Client: The target is a condensation domain-containing protein from the bacterium Granulicella mallensis, and what I have may be only one domain of it. The binder is a nanobody.
Target sequence: MQQSAEKSIWIGMAAVKPRPGSETLSGSVSGAFVNVLTWASDSFEFREKAKELMDYLALDLIGVEDEEPLSERQKTGDMEPDITQIALEMKDNLRSIRYTTFHTWTETNA
Starting binder: QVQLQESGGGLVQAGGSLRLSCAASGNTKGTGFMGWYRQAPGKEREFVAAILGEGIQLYADSVKGRFTISRDNAKNTVYLQMNSLKPEDTAVYYCASRTTPYWGQGTQVTVSS

Predicted structure:
Amino acid sequence: MQQSAEKSIWIGMAAVKPRPGSETLSGSVSGAFVNVLTWASDSFEFREKAKELMDYLALDLIGVEDEEPLSERQKTGDMEPDITQIALEMKDNLRSIRYTTFHTWTETNA
Amino acid sequence: QVQLQESGGGLVQAGGSLRLSCAASGNTKGTGFMGWYRQAPGKEREFVAAILGEGIQLYADSVKGRFTISRDNAKNTVYLQMNSLKPEDTAVYYCASRTTPYWGQGTQVTVSS
Repeated sequence: MQQSAEKSIWIGMAAVKPRPGSETLSGSVSGAFVNVLTWASDSFEFREKAKELMDYLALDLIGVEDEEPLSERQKTGDMEPDITQIALEMKDNLRSIRYTTFHTWTETNA
Repeated sequence: QVQLQESGGGLVQAGGSLRLSCAASGNTKGTGFMGWYRQAPGKEREFVAAILGEGIQLYADSVKGRFTISRDNAKNTVYLQMNSLKPEDTAVYYCASRTTPYWGQGTQVTVSS
């Protein structure tokens, strides 16, 4: 009998930097942190999907931290305000990869 | 719930140095990312520096080359070494463990010209 891992919504933090020509972050942005949410069965799949998202957005993925099932994060009650709404929307689309507001920093203009 | 306690702030002349500490206690799950933010009067809180799980360090461009973030995992403590301080570094410095911050109380850094 074959068993496959069930997917659930996972959340984790991505650290990113814009590639030249990225339209997702303004040209003055040096980097950003953002939460990513996606259906996944483990950390490896989460990280693969985070990379796929960042490639689509023309962002370099520098690192992923603290990824876990959203259900585990909800037990602590420590979530950004928009995460609950995003997760509700994801239940209707098992292929979506979502993200929250970017927390950015900029280069000093010379 | 994680508890974050900042310390090490003070008054220093421009060009001087300070070392900030952030001790994490309680539920330290989710402290793979640890970072520093700062808020000057009348301004929004801004990113300063972060350290990620594998030791990757990230800095705001305004502090790069002057500030160094480090971590002591045995003590669940993150440090911010601030050198070559400028008056524009004057702010309350906050430690955070995620992008949606579980802020400590903050520690005041004042740099006189």
What does the site look like?

Consultant: Its center is a greasy patch on the target's strands, built from Met13, Ala15, Phe33, Ile62 and Trp105. Around it lies a mostly acidic rim: Glu65, Asp66, Glu68, Glu72, Asp78, Glu80 and Glu107, with Arg73 as a positive exception. The binder's three CDR loops cover this surface, helped by framework residues Phe47 and Asp61. I number residues sequentially along each chain, not by an antibody scheme. The structures are computed, and so is each effect I report: it rests on how a structure prediction model scores the interface, not on a measurement.

Client: I need a binder at least as good as the reference, which for now is the starting design. Does the variant with glycine 32 to lysine and phenylalanine 33 to lysine, both in CDR1, clear that bar?

Consultant: No, it's predicted to fall short, so the reference stays. In the reference, the backbones of binder Gly32 and Phe33 both hydrogen-bond to the target's Asp66, and the Phe33 ring packs against target Met13, Phe33 and Glu65. With the two lysines, the model no longer places these residues with confidence. A likely reason is that a charged lysine at 33 is a poor substitute for an aromatic ring beside Met13 and Phe33. The swaps come together, so neither can be blamed alone.

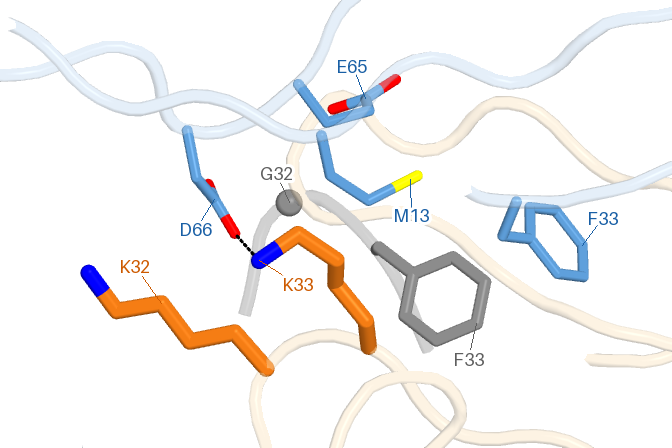
Close-up of phenylalanine 33 to lysine and glycine 32 to lysine, with the old side chains in gray, the new ones in orange and the target's Met13, Phe33, Glu65 and Asp66 in blue. Only one of the repeated predictions is pictured each time, with dashes for its possible hydrogen bonds; the text goes by what most predictions agree on, which may be fewer bonds.

Client: Take glycine 53 to serine and leucine 58 to phenylalanine, both in CDR2. If those were made, would you call the result a stronger or weaker binder?

Consultant: Stronger, by prediction, and both swaps carry forward into a new reference. Residue 53 keeps its backbone hydrogen bond to the target's Glu65, and the serine side chain adds another to the same residue. At 58, leucine already packs on target Phe33 and Trp105; phenylalanine keeps both and reaches Ala15 as well. The larger aromatic side chain probably suits this greasy patch better, though the round doesn't separate its share from the serine's.

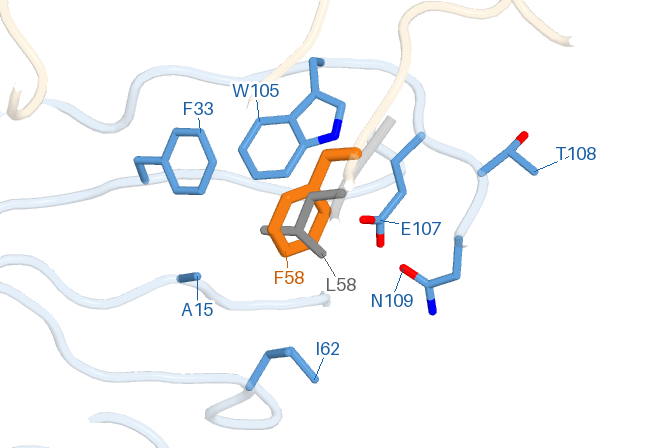
Close-up of leucine 58 to phenylalanine, with the target's Ala15, Phe33, Ile62 and Trp105 among the residues drawn.

Client: Would glycine 30 to tyrosine, tyrosine 59 to isoleucine and arginine 98 to lysine, one swap in each CDR, hurt how this binder sticks to the target?

Consultant: Yes, they're predicted to hurt, and the reference is unchanged. The contacts don't fully explain it. Gly30 makes only slight contact with the target's Asp66, while Tyr30 packs on Asp66, Glu68, Arg73 and Thr76 and hydrogen-bonds to Glu68 and Arg73. Against that, Ile59 loses a slight contact with Trp105. Arg98 pairs with Glu68 while sitting close to the like-charged Arg73; Lys98 pairs with Asp78 instead. More contacts at one position evidently don't guarantee a better predicted interface, and the round can't say which swap costs most.

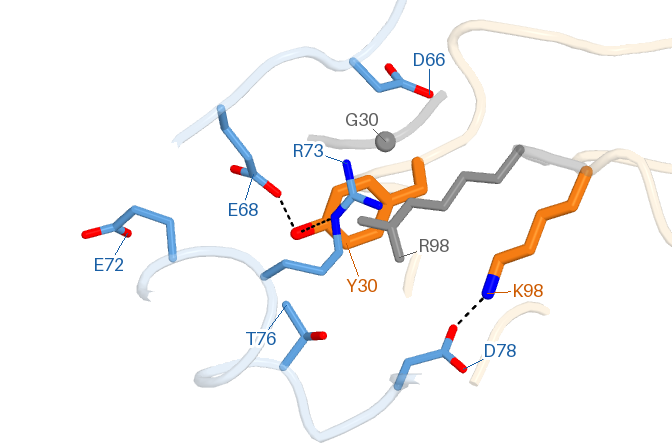
Close-up of glycine 30 to tyrosine and arginine 98 to lysine, with the target's Asp66, Glu68, Glu72, Arg73, Thr76 and Asp78.

Client: I'm tempted to drop the variant with glycine 32 to histidine, phenylalanine 58 to glutamate and tyrosine 59 to glycine. Would that mean missing a better binder?

Consultant: No, drop it; predicted binding declines sharply, and the reference stands. Gly32 offers its backbone to the target's Asp66, Phe58 packs on Ala15, Phe33 and Trp105, and Tyr59 only grazes Trp105. None of the three replacements gets a reliable placement. Glutamate at 58 is the most obvious suspect, since it puts a negative charge where a greasy ring sat, but three swaps at once leave that unproven.

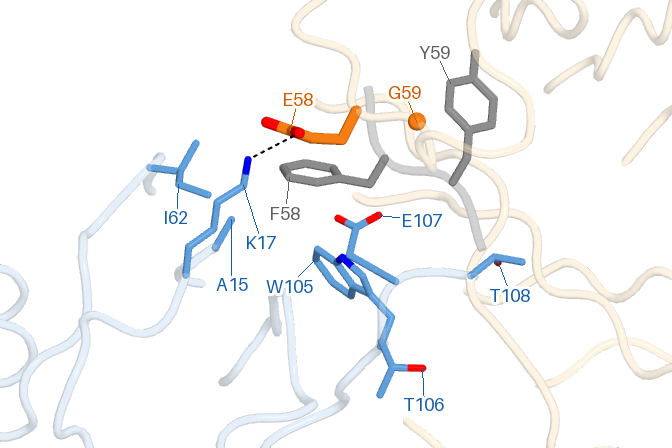
Close-up of phenylalanine 58 to glutamate and tyrosine 59 to glycine, with the target's Ala15, Lys17, Ile62, Trp105 and Glu107 among the residues drawn.

Client: Does the variant with phenylalanine 33 to isoleucine, phenylalanine 58 to asparagine and threonine 99 to histidine at least equal the reference?

Consultant: No, it falls far short in the predictions, and nothing carries forward. Binder Phe33 and Phe58 both pack on the target's greasy patch, and Thr99, in CDR3, packs on target Met13, Phe33 and His103 and hydrogen-bonds to Glu80. The model loses confidence in all three positions. Polar asparagine is probably a poor match for the patch under residue 58, but the separate effects of isoleucine and histidine stay hidden.

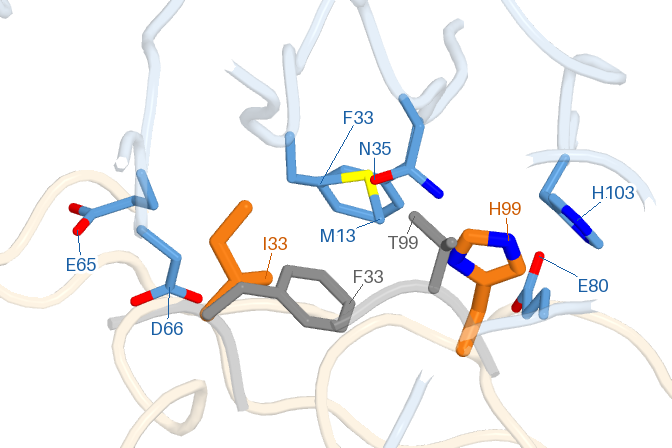
Close-up of phenylalanine 33 to isoleucine and threonine 99 to histidine, with the target's Met13, Phe33, Asn35, Glu65, Asp66, Glu80 and His103.

Client: Now a single swap, threonine 99 to aspartate. Is the result a stronger or weaker binder?

Consultant: Weaker, the model predicts, and the reference keeps its threonine. Because nothing else changes, the loss belongs to this swap. Thr99 packs on the target's Met13, Phe33 and His103 and hydrogen-bonds to Glu80, whereas Asp99 has no dependable position. The likely problem is charge: aspartate brings a negative group close to the negative Glu80.

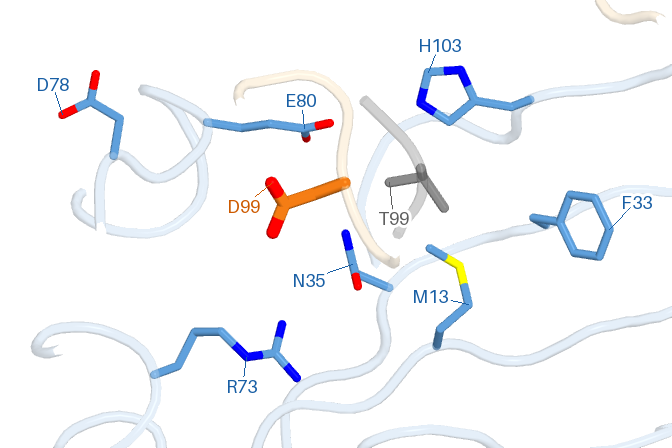
Close-up of threonine 99 to aspartate, with the target's Met13, Phe33, Asn35, Arg73, Asp78, Glu80 and His103.

Client: Would glycine 32 to glutamate together with phenylalanine 58 to glutamate hurt binding?

Consultant: Yes, badly, according to the prediction, so the reference remains. The backbone hydrogen bond from Gly32 to the target's Asp66 and the packing of Phe58 on Ala15, Phe33 and Trp105 can no longer be counted on. Glu58 has now appeared in two large predicted losses with different partners. That fits the idea that a charge doesn't belong on this greasy patch, although neither round tests it alone.

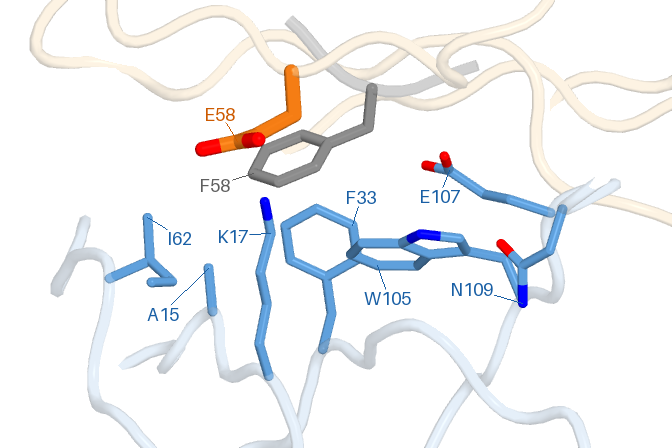
Close-up of phenylalanine 58 to glutamate, with the target's Ala15, Lys17, Phe33, Ile62, Trp105, Glu107 and Asn109.

Client: Should I drop the variant with alanine 50 to methionine, glutamine 57 to tyrosine and proline 101 to methionine, or would I be losing a better binder?

Consultant: Drop it; binding is predicted to decline, and the reference holds. Ala50 packs on the target's Phe33, while Gln57 and Pro101 have no steady contact with the target. None of the new side chains settles into a trusted position. Methionine is much bulkier than alanine, so crowding at 50 is possible, but the round doesn't isolate it.

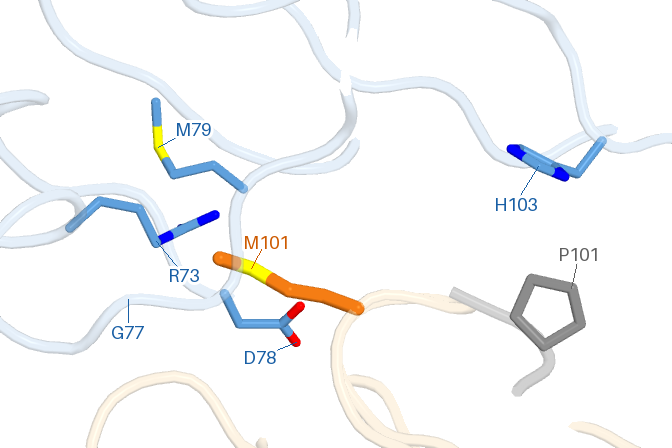
Close-up of proline 101 to methionine, with the variant laid onto the earlier design's pose and the target's Arg73, Gly77, Asp78, Met79 and His103 drawn.

Client: Does glycine 30 to threonine, on its own, clear the bar?

Consultant: Yes, it roughly matches the reference in the predictions, without surpassing it, so glycine stays. Gly30 has a slight contact with the target's Asp66, and Thr30 packs on it more fully. That small gain in contact probably adds little at the edge of the site.

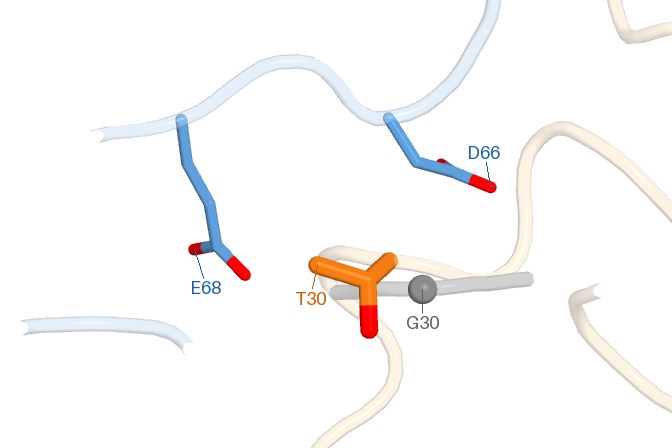
Close-up of glycine 30 to threonine, with the target's Asp66 and Glu68.

Client: If lysine 29 became serine and arginine 98 became tyrosine, would the binder be stronger or weaker?

Consultant: Much weaker, by prediction, and neither swap is kept. Lys29 and Arg98 both form salt bridges with the target's Glu68, and Arg98 also packs on Arg73 despite the like charges. Neither Ser29 nor Tyr98 is placed with confidence. Removing two positive charges that face an acidic residue is a plausible cause, but the pair can't tell us how tyrosine at 98 behaves when Lys29 is present.

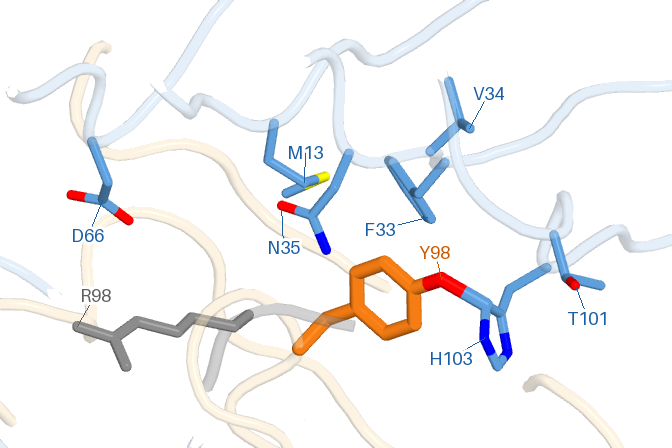
Close-up of arginine 98 to tyrosine, with the target's Met13, Phe33, Asn35, Asp66 and His103 among the residues drawn.

Client: Would proline 101 to glutamine hurt how this binder sticks?

Consultant: No, it should help a great deal, the model predicts, and Gln101 joins the reference. Pro101 has no steady contact, whereas the glutamine side chain hydrogen-bonds to the backbone of the target's Asp78. Elsewhere, Lys29 adds a salt bridge with Glu72, Leu52 packs on Gly63, and the backbone of Tyr59 hydrogen-bonds to Trp105. This is a lone swap, so the gain is its own. Glutamine's polar side chain probably matters here, as proline's cannot hydrogen-bond.

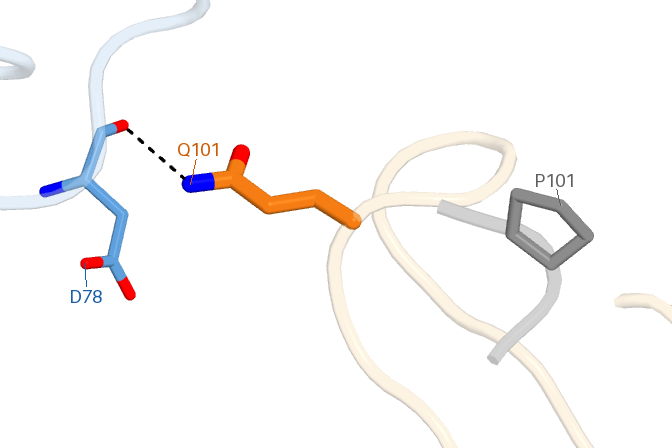
Close-up of proline 101 to glutamine, with the old binder laid onto the new pose and the target's Asp78 drawn.

Client: And tyrosine 59 to glycine with arginine 98 to glutamate? Would dropping that one mean missing out?

Consultant: No, drop it; the predicted binding is far worse, and the reference doesn't change. Tyr59 has its backbone hydrogen bond to the target's Trp105, and Arg98 has its salt bridge with Glu68. Both replacements lack a confident placement. Glu98 would reverse the charge facing Glu68, which likely repels, but the glycine may contribute too.

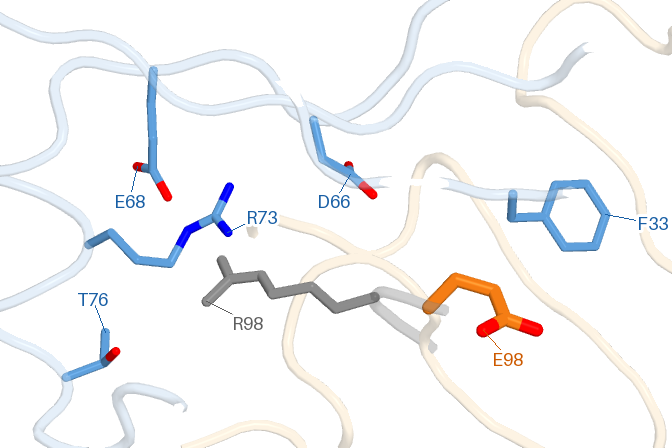
Close-up of arginine 98 to glutamate, with the variant laid onto the earlier design's pose and the target's Phe33, Asp66, Glu68, Arg73 and Thr76 drawn.

Client: Does leucine 52 to valine clear the bar?

Consultant: No, it falls well short in the predictions, and leucine stays. Leu52 packs on the target's Gly63 and Glu65; for Val52, the model offers no placement to rely on. Valine is greasy too, but shorter, so it may not fill the same space. With only this swap made, the large predicted loss is attributable to it.

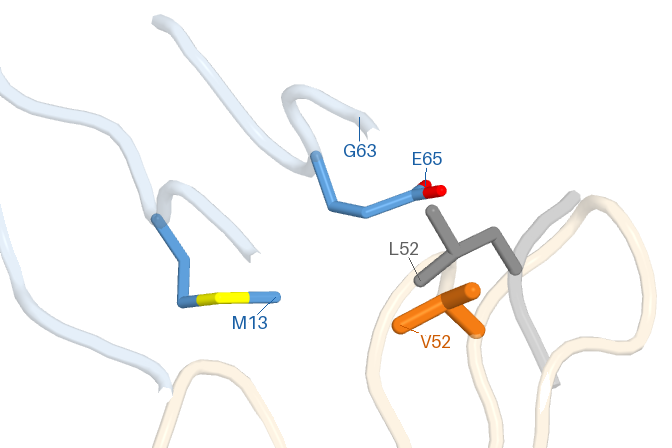
Close-up of leucine 52 to valine, with the target's Met13, Gly63 and Glu65.

Client: What about leucine 52 to lysine with tyrosine 102 to arginine: stronger or weaker?

Consultant: Far weaker, as predicted, so both originals remain. Leu52 has the packing I just described, and Tyr102, in CDR3, has only a slight contact with the target's Thr76. Neither new side chain is confidently positioned. Lysine might be expected to pair with Glu65, but no such contact is seen; perhaps a charged chain can't replace leucine's greasy packing. Arginine's part is unknown.

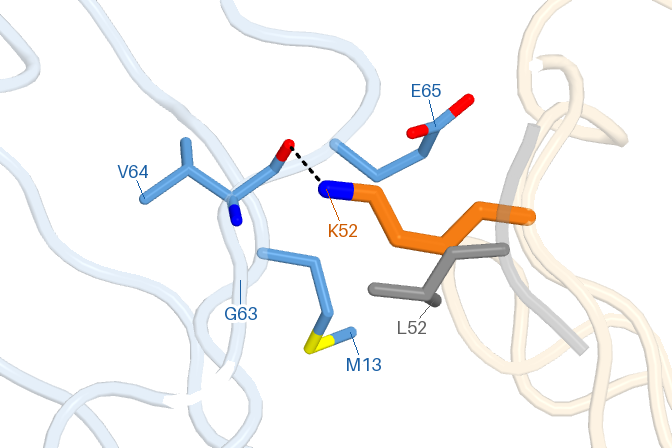
Close-up of leucine 52 to lysine, with the target's Met13, Gly63, Val64 and Glu65.

Client: Would arginine 98 to tyrosine, threonine 99 to glycine and threonine 100 to phenylalanine, three neighbors in CDR3, hurt binding?

Consultant: No, they're predicted to help, and all three enter the reference. Tyr98 gives up the salt bridge with the target's Glu68 but hydrogen-bonds to Glu68 and Arg73 and packs on both, plus Thr76. Gly99 gives up Thr99's packing on Phe33 and His103 and makes a backbone hydrogen bond to Asn35. Phe100 packs on Met13, Phe33 and His103, where Thr100 merely grazes His103. Gln101 also gains a hydrogen bond to Thr76. There are costs: Leu52 loses Gly63, the Tyr59 backbone loses Trp105, and Asp61 loses its hydrogen bond to Ser30. The added aromatic surface probably outweighs them, but the credit belongs to the trio.

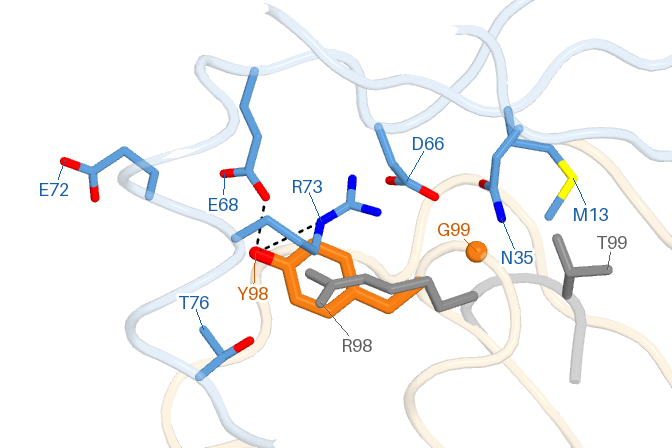
Close-up of arginine 98 to tyrosine and threonine 99 to glycine, with the target's Met13, Asn35, Asp66, Glu68, Glu72, Arg73 and Thr76.

Client: I'm tempted to drop lysine 29 to threonine with phenylalanine 58 to isoleucine. Would I miss a better binder?

Consultant: No, drop it; predicted binding falls sharply, and the reference is kept. Lys29 has salt bridges with the target's Glu68 and Glu72, while Thr29 only brushes Asp66. Phe58 packs on Ala15, Lys17, Phe33, Ile62 and Trp105, but Ile58 keeps only Phe33 and Trp105. Asp61 gains packing on Thr108 and is no longer near the like-charged Glu107, which evidently doesn't compensate. Lost charge pairing and lost aromatic surface are both plausible causes, and they can't be separated here.

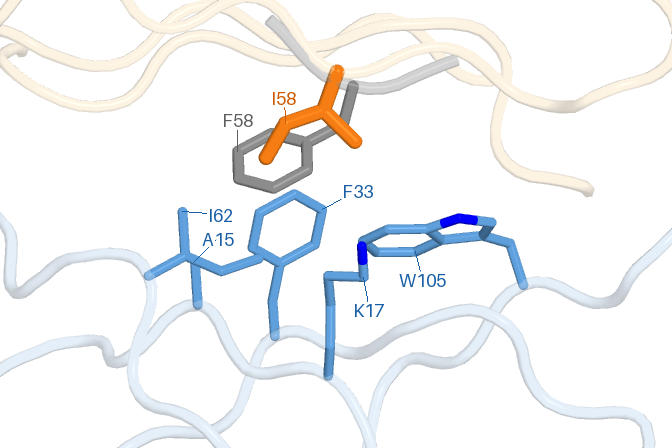
Close-up of phenylalanine 58 to isoleucine, with the target's Ala15, Lys17, Phe33, Ile62 and Trp105.

Client: That completes the rounds. Which design is best?

Consultant: The reference as it now stands, with Ser53, Phe58, Tyr98, Gly99, Phe100 and Gln101. It is predicted to be far better than the starting design, though whether it really binds is unknown.
Best design: QVQLQESGGGLVQAGGSLRLSCAASGNTKGTGFMGWYRQAPGKEREFVAAILSEGIQFYADSVKGRFTISRDNAKNTVYLQMNSLKPEDTAVYYCASYGFQYWGQGTQVTVSS

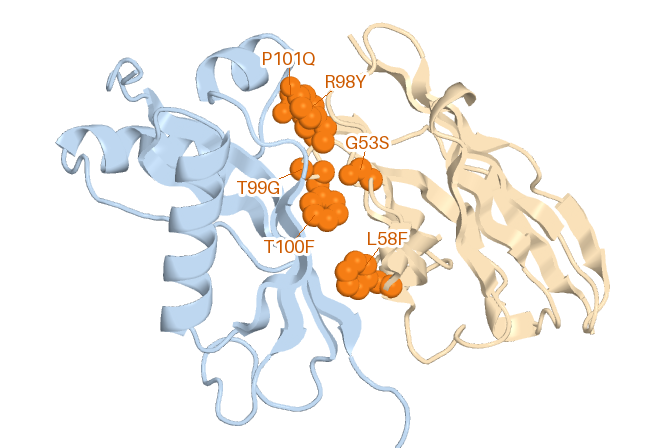
The whole complex, with the target in pale blue, the binder in pale orange and the side chains that differ from the start as orange spheres.

Client: So what does this target want from a binder?

Consultant: The predictions favor greasy side chains over the central patch and polar or positive ones at its rim. At 58, they favor a large aromatic: phenylalanine appears in the gain, while glutamate, asparagine and isoleucine appear only in losses, always alongside other swaps. Binder Phe33 looks worth keeping for similar reasons, with the same caveat. Leucine at 52 has firmer support, since shortening it to valine is costly by itself.

At the acidic rim, keep Lys29; both uncharged replacements accompany large losses, though never alone. Keep Gly32 as well, because lysine, histidine and glutamate all coincide with losses there. Position 30 tolerates threonine but gains nothing from it. Glutamine at 101 is the clearest single improvement, reaching Asp78 with a polar side chain.

Treat 98 to 100 as a unit: tyrosine, glycine and phenylalanine work together in the predictions, yet tyrosine at 98 fails alongside Ser29. Avoid aspartate at 99, which is unfavorable alone, and be wary of any negative charge facing the target's glutamates or its greasy patch.